Client: The target is a bacterial UBP-type domain-containing protein: MLNERCIHIKALATMKHPKRRECEECVQIGAEWVHLRTCQECGGTRCCDSSPRKHASKHARATKHPVIASAGPGERWLYCYPDDAFAEY

The starting nanobody, numbered sequentially like the target, is: EVQLVESGGRLVRTGGSLRLSCAASGRTSNIKVMGWFRQAPGKEREVVAAIYRSKGNTWHADFVKGRFTISRDNAKNTVYLQMNSLKPEDTAVYYCAAKDEYDPLRNYDYWGQGTQVTVSS

Structure prediction before any mutation:
């Protein structure tokens, strides 16, 4: 499995889910998004790399928060930026 | 804007080996994941293996575990599928795919035309 060596994913005790199904930064500026990701460190929900603004990956770079979860309906996966690791839950 | 070209599919005997190649061209800088899918007649397309472009971490489906290995050559923008211990049930059209997102299992954006692999008794 992709997550066998990723301590950041293994350290997650519980999953953080979106409080609202929106990109919290896009709504501030009236921008649109394609898909949503929820940071597993701070719980914020931000737009994906297919979105014009790419807020989730920008947040991860700025804060070093390692793991996002998809916030898409029916999607149950995690990605760790520093370890390039994927897991399902 | 991304083109994927597979090669290497052919007829092989049960127990044989085969290496597939997929060359990517075009605007490849946003690609996060590349993968191999297969589709046998009358069946749905299924993911076989995937590899991240950044650090090369891989995923393999359970039905190919220990037999198939995905690998890459970033300098050539190419991924490979090494197929060993082939069985008749591995007969399928194999597709290379790529996507701009991190989920390696579904919803790929770019697809090749496919290459036929046939495994005979």
């Amino acid at each position: 499995m992709l997550n066998e060596r990723c301590i950041h994913i293994k350290a997650l005790a519980t999953m953080k889910h979106p409080k609202r199904r929106e990109c919290e930064e896009c709504v501030q500026i009236g921008a649109e998004w394609v898909h949503l990701r929820t940071c597993q460190e701070c719980g914020g929900t931000r737009c994906c790399d297919s979105s014009p603004r790419k807020h989730a990956s920008k947040h991860a770079r700025a804060t070093k928060h390692p793991v996002i979860a998809s916030a898409g309906p029916g999607e149950r996966w995690l990605y760790c930026y520093p370890d390039d690791a994927f897991a399902e839950y | 804007e991304v083109q994927l070209v597979e090669s290497g599919g052919r007829l092989v005997r049960t127990g044989g080996s085969l290496r597939l190649s997929c060359a990517a061209s075009g605007r490849t800088s946003n690609i996060k994941v590349m993968g191999w899918f297969r589709q046998a007649p009358g069946k749905e397309r299924e993911v076989v293996a995937a590899i991240y472009r950044s650090k090369g971490n891989t995923w393999h489906a359970d039905f190919v575990k220990g037999r198939f290995t995905i690998s890459r050559d970033n300098a050539k923008n190419t991924v490979y599928l090494q197929m060993n211990s082939l069985k008749p049930e591995d007969t399928a059209v194999y597709y290379c795919a790529a996507k701009d997102e991190y989920d390696p299992l579904r919803n790929y954006d770019y697809w090749g035309q496919g290459t036929q692999v046939t495994v005979s008794s």

Consultant: Every structure and binding effect discussed here is a computational prediction, not a measurement.

Client: Is the nanobody mutation E101R, in CDR3, deleterious to binding?

Consultant: Yes, it is predicted to be severely deleterious. E101 forms a salt bridge with target R37 and hydrogen bonds to the target's D49–S50 loop. With arginine, the nanobody cannot be placed reliably, plausibly because two positive charges would meet.

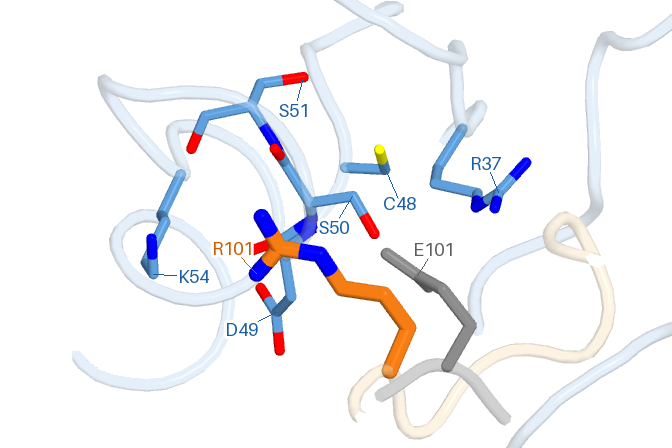
E101R overlaid on the earlier pose, with the old side chain gray, the new one orange, and target R37, D49 and S50 blue. In every panel, a dashed line is a polar contact in that particular model; the description keeps to bonds found in a majority of the models.

Client: Would S54R, in CDR2, loosen the grip on the target?

Consultant: No, the predicted grip tightens. Serine only grazes target D84, whereas arginine rests against it and hydrogen bonds to the backbone of target Y81. The longer reach probably helps. This variant becomes the incumbent, the design to beat.

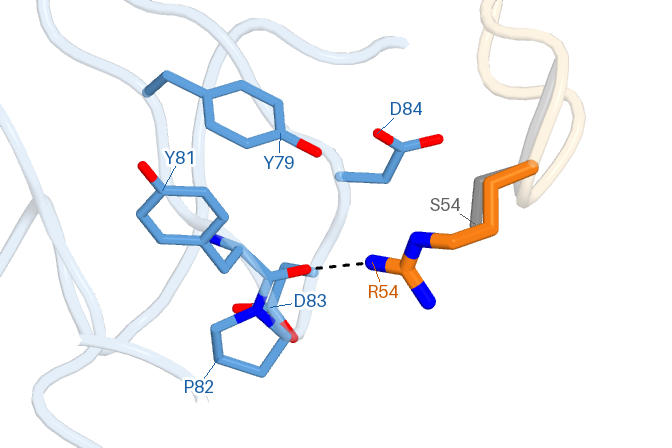
S54R beside target Y81 and D84.

Client: How do you rate L105W, in CDR3, for affinity?

Consultant: Negative, by prediction. Leucine sits against target F86; tryptophan keeps that contact and also reaches target E88. The contacts don't explain the loss, but touching more surface is evidently no guarantee.

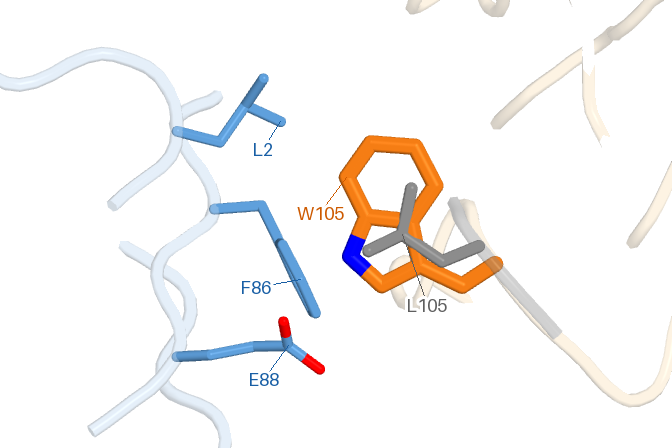
L105W beside target F86 and E88.

Client: Does E101D favour or disfavour binding?

Consultant: It strongly favours predicted binding. Aspartate keeps the salt bridge to target R37 and the hydrogen bond to target D49's backbone, although it lies near D49's own negative charge. One carbon shorter, it may seat CDR3 more comfortably. The incumbent now carries S54R and E101D.

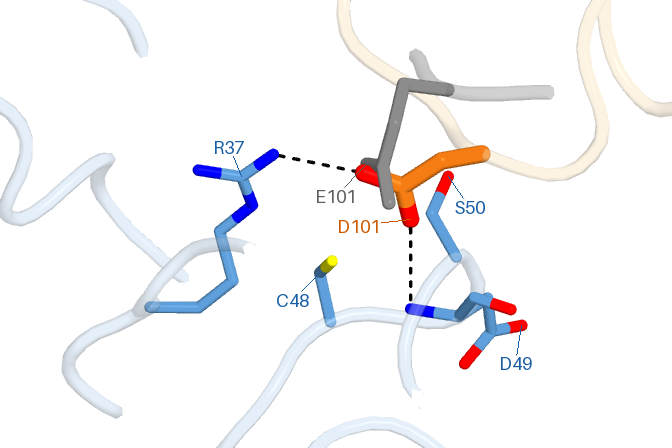
E101D among target R37, C48, D49 and S50.

Client: Is D101Q deleterious?

Consultant: Yes, the computed loss is large. Glutamine hydrogen bonds to target R37 and S50, but a neutral amide cannot form the salt bridge, which suggests that the charge itself matters.

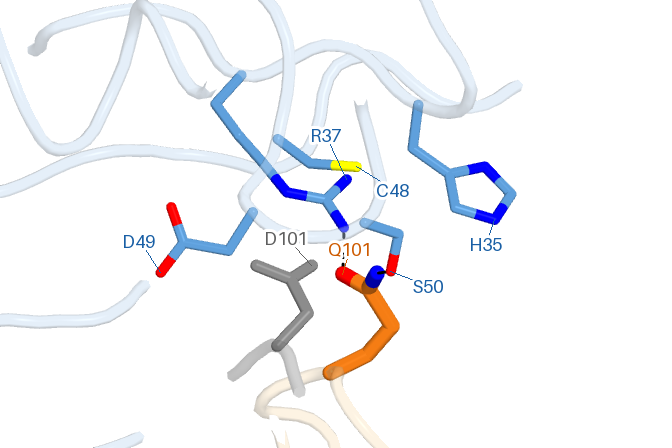
D101Q near target R37 and S50.

Client: If the CDR3 variant R106F were made, would it lose grip?

Consultant: Yes, its grip is expected to loosen. In the incumbent, R106 lies against target E75 and forms a salt bridge with it. Phenylalanine still touches E75 but offers no countercharge, the likely cost.

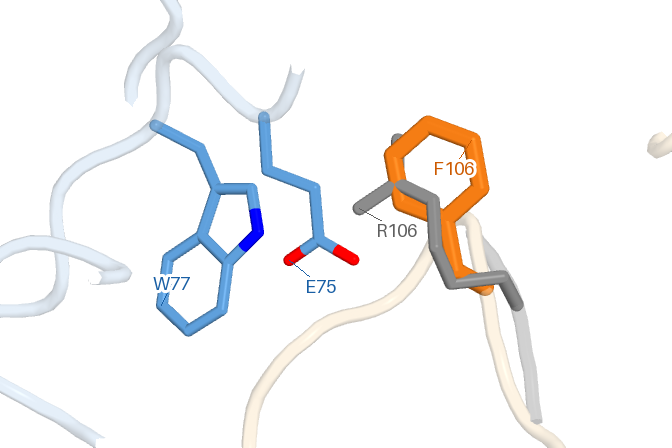
R106F beside target E75 and W77.

Client: Rate D103S, also in CDR3, for affinity.

Consultant: Strongly negative, as modelled. Both side chains contact target W77, and serine removes a like-charge pairing with target E75, so the local contacts don't explain it. Elsewhere, binder D101 loses its hydrogen bond to target D49's backbone, hinting that D103 supports the loop's shape.

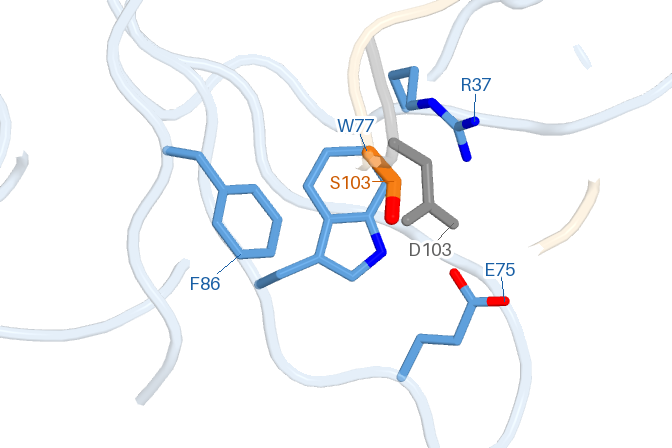
D103S among target R37, E75, W77 and F86.

Client: Comment on whether D101L favours binding.

Consultant: It heavily disfavours predicted binding, and no trustworthy bound arrangement emerges. Leucine is roughly aspartate's shape, but its side chain can neither pair with target R37 nor accept hydrogen bonds, so it presumably suits this polar spot poorly.

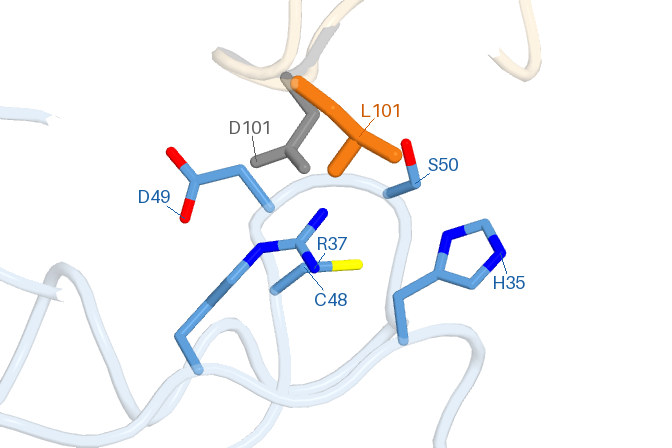
D101L overlaid on the earlier pose, near target R37 and D49.

Client: Is R54N deleterious?

Consultant: Yes, predicted binding weakens. In the incumbent, R54 hydrogen bonds to the backbone of target Y81 and P82 and lies against target D84. Asparagine merely brushes D84; like serine, it seems too short.

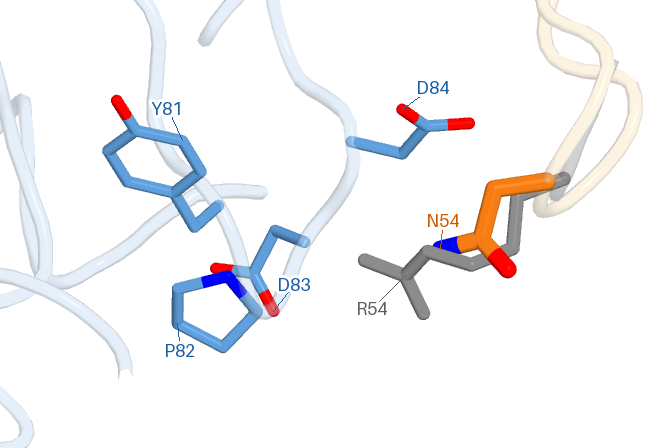
R54N beside target Y81, P82 and D84.

Client: Would Y52V, in CDR2, cost any grip?

Consultant: Yes, the modelled grip loosens greatly. Tyrosine spans target Y79, D84 and F86, while valine reaches only D84. The nanobody shifts and its R54 loses contacts, suggesting that the ring helps position CDR2.

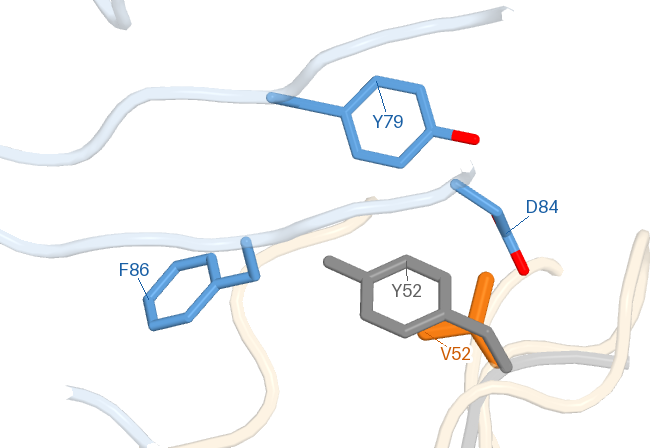
Y52V against target Y79, D84 and F86.

Client: Is R106H positive, negative or null for affinity?

Consultant: Negative, the prediction says. Histidine, shorter and mostly uncharged, scarcely reaches target E75, and the salt bridge disappears. Together with phenylalanine, this points to a preference for a long, positive side chain.

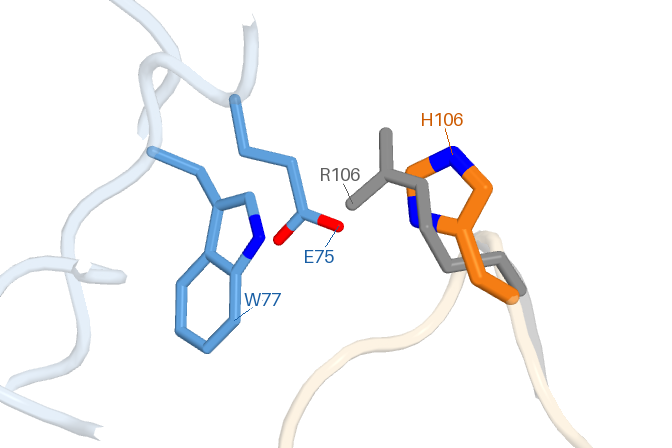
R106H near target E75 and W77.

Client: Does D101S favour or disfavour binding?

Consultant: It sharply disfavours computed binding. Serine hydrogen bonds to target R37 but gives up the salt bridge and the contacts with target C48 and D49. As with glutamine, polarity appears to be no substitute for charge.

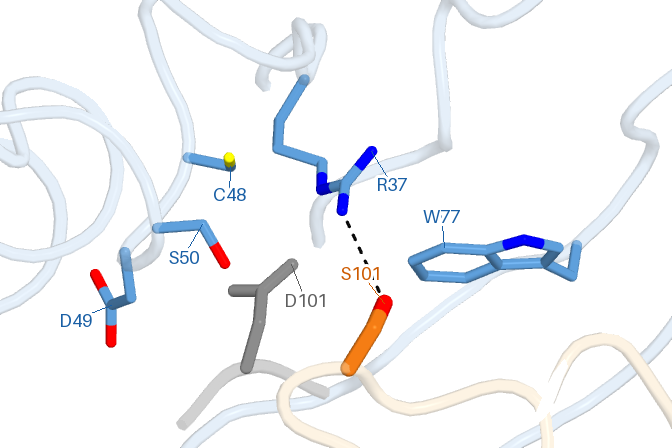
D101S among target R37, C48 and D49.

Client: Is K55S, in CDR2, deleterious?

Consultant: No, it is predicted to be neutral. Lysine's hydrogen bond to the backbone of target P82 gives way to one from serine to target D84, while the binder's backbone bond to D84 survives. The trade seems even, and the incumbent keeps K55.

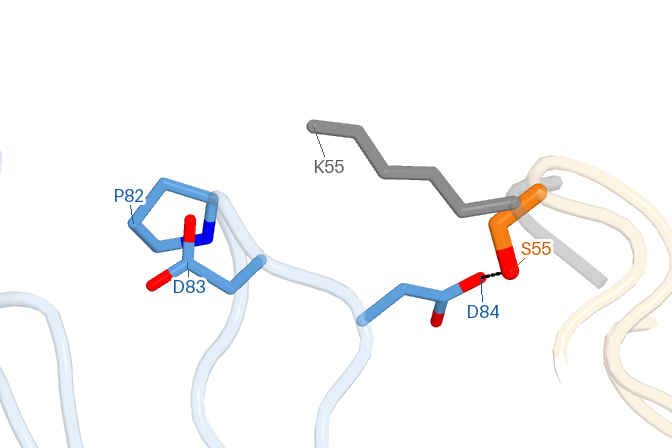
K55S beside target P82, D83 and D84.

Client: Would the CDR3 variant N107D lose grip?

Consultant: No, its expected grip stays about the same. Asparagine leans on target H35, and aspartate hydrogen bonds to it instead, with no clear benefit. N107 stays.

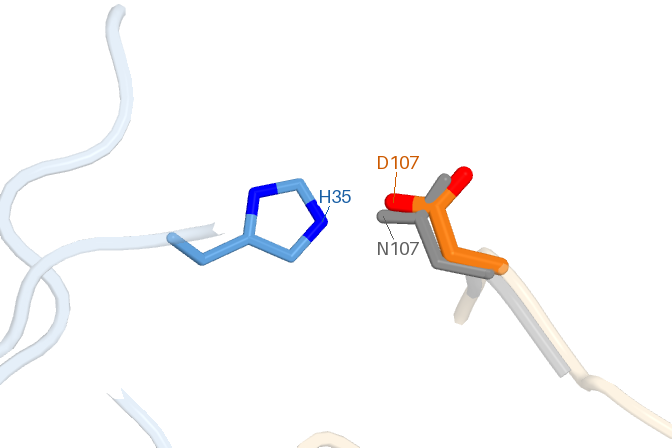
N107D next to target H35.

Client: Rate Y102I, in CDR3, for affinity.

Consultant: Positive, as predicted by the modelling. Tyrosine hydrogen bonds to target D49 and touches target Y79 and Y81; isoleucine instead nestles against target W77 and Y79. Binder D101 gains hydrogen bonds to target S50, and binder W59 bonds to target E88. A compact hydrophobic side chain may fit these rings better and let its neighbours settle. Y102I joins the incumbent.

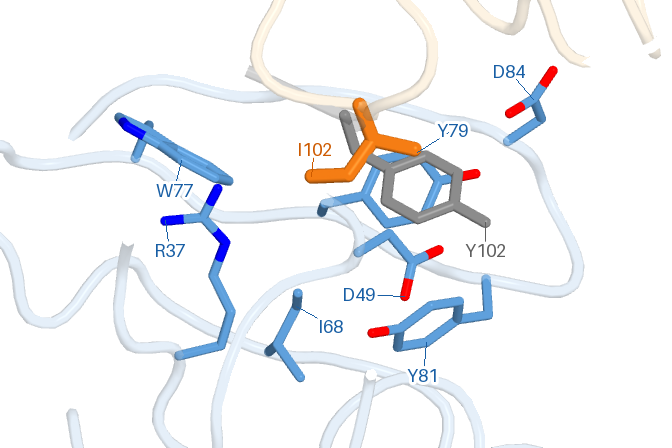
Y102I among target D49, W77, Y79 and Y81.

Client: Comment on whether D103K favours binding.

Consultant: It strongly disfavours predicted binding. Aspartate sits on target W77 near target E75, so lysine might look complementary, yet the variant finds no reliable placement. Its length, or repulsion from nearby target R37, could be responsible.

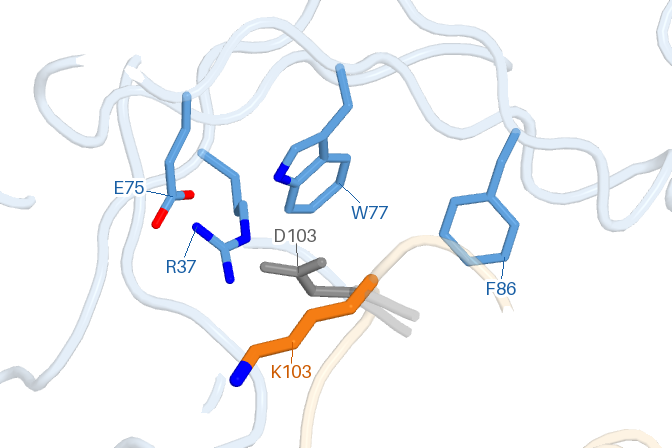
D103K with target R37, E75 and W77.

Client: Is D103N deleterious?

Consultant: Yes, the predicted loss is large. Asparagine keeps the contact with target W77 and adds target F86, but binder W59 loses its hold on target F86 and E88, and binder D101 its bond to target D49's backbone. Since asparagine nearly matches aspartate in size, the negative charge probably matters.

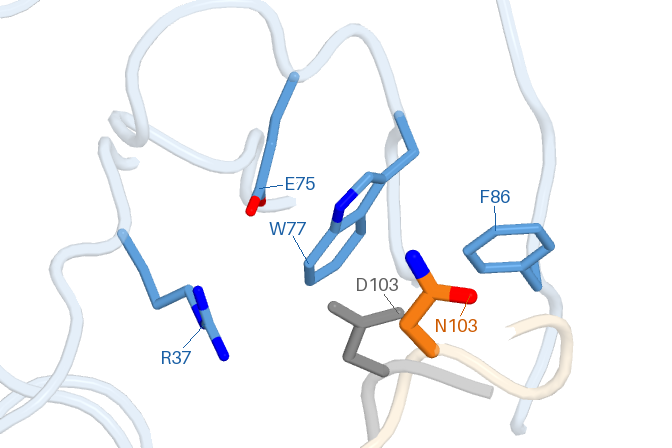
D103N beside target E75, W77 and F86.

Client: Would D103S lose grip at this step, with I102 in place?

Consultant: Yes, the computed grip again loosens greatly. Serine still touches target W77, but binder D101 loses its hydrogen bonds to the backbone of target D49 and S50. That fits an indirect role for D103 in organising CDR3.

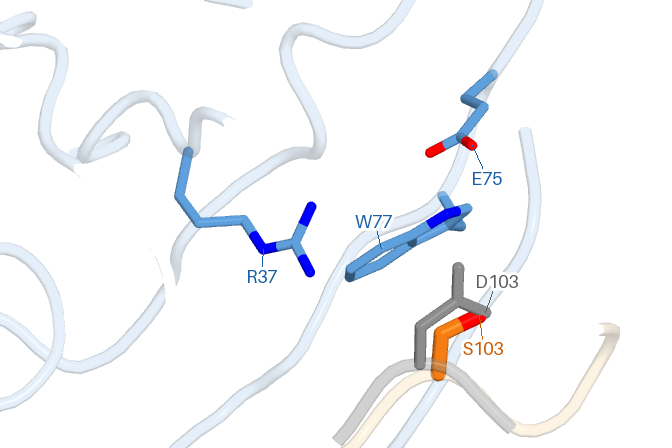
D103S near target R37, E75 and W77.

Client: Which design ranks highest overall?

Consultant: The one carrying S54R, E101D and Y102I. Its interface is confidently modelled, and it is predicted to bind far better than the start: EVQLVESGGRLVRTGGSLRLSCAASGRTSNIKVMGWFRQAPGKEREVVAAIYRRKGNTWHADFVKGRFTISRDNAKNTVYLQMNSLKPEDTAVYYCAAKDDIDPLRNYDYWGQGTQVTVSS

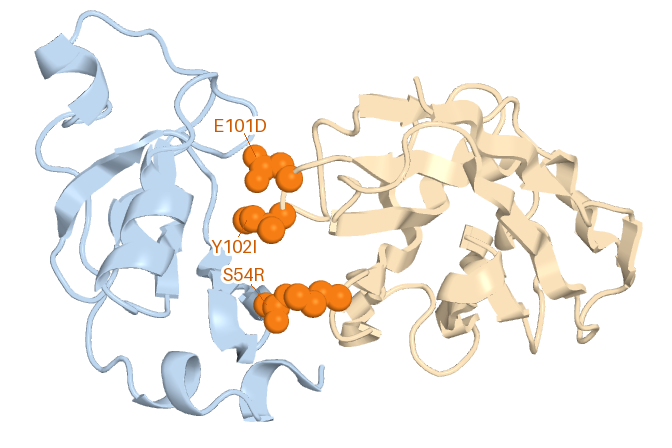
The whole final complex, with the target pale blue, the binder pale orange, and S54R, E101D and Y102I as orange spheres.

Client: What does this target want from a binder?

Consultant: In CDR3, the predictions favour an acid at 101 facing target R37, with aspartate well ahead of glutamate, and another aspartate at 103, whose role is less clear. They prefer isoleucine to tyrosine at 102 against target W77 and Y79, leucine to tryptophan at 105 on target F86, and arginine at 106 near target E75.

In CDR2, they favour tyrosine at 52 across target Y79, D84 and F86, and arginine at 54 to reach the backbone of target Y81. Binder positions 55 and 107 tolerate the mutation tried at each. The changes to avoid are neutral or positive side chains at 101 or 103, short ones at 52 or 54, and loss of the positive charge at 106.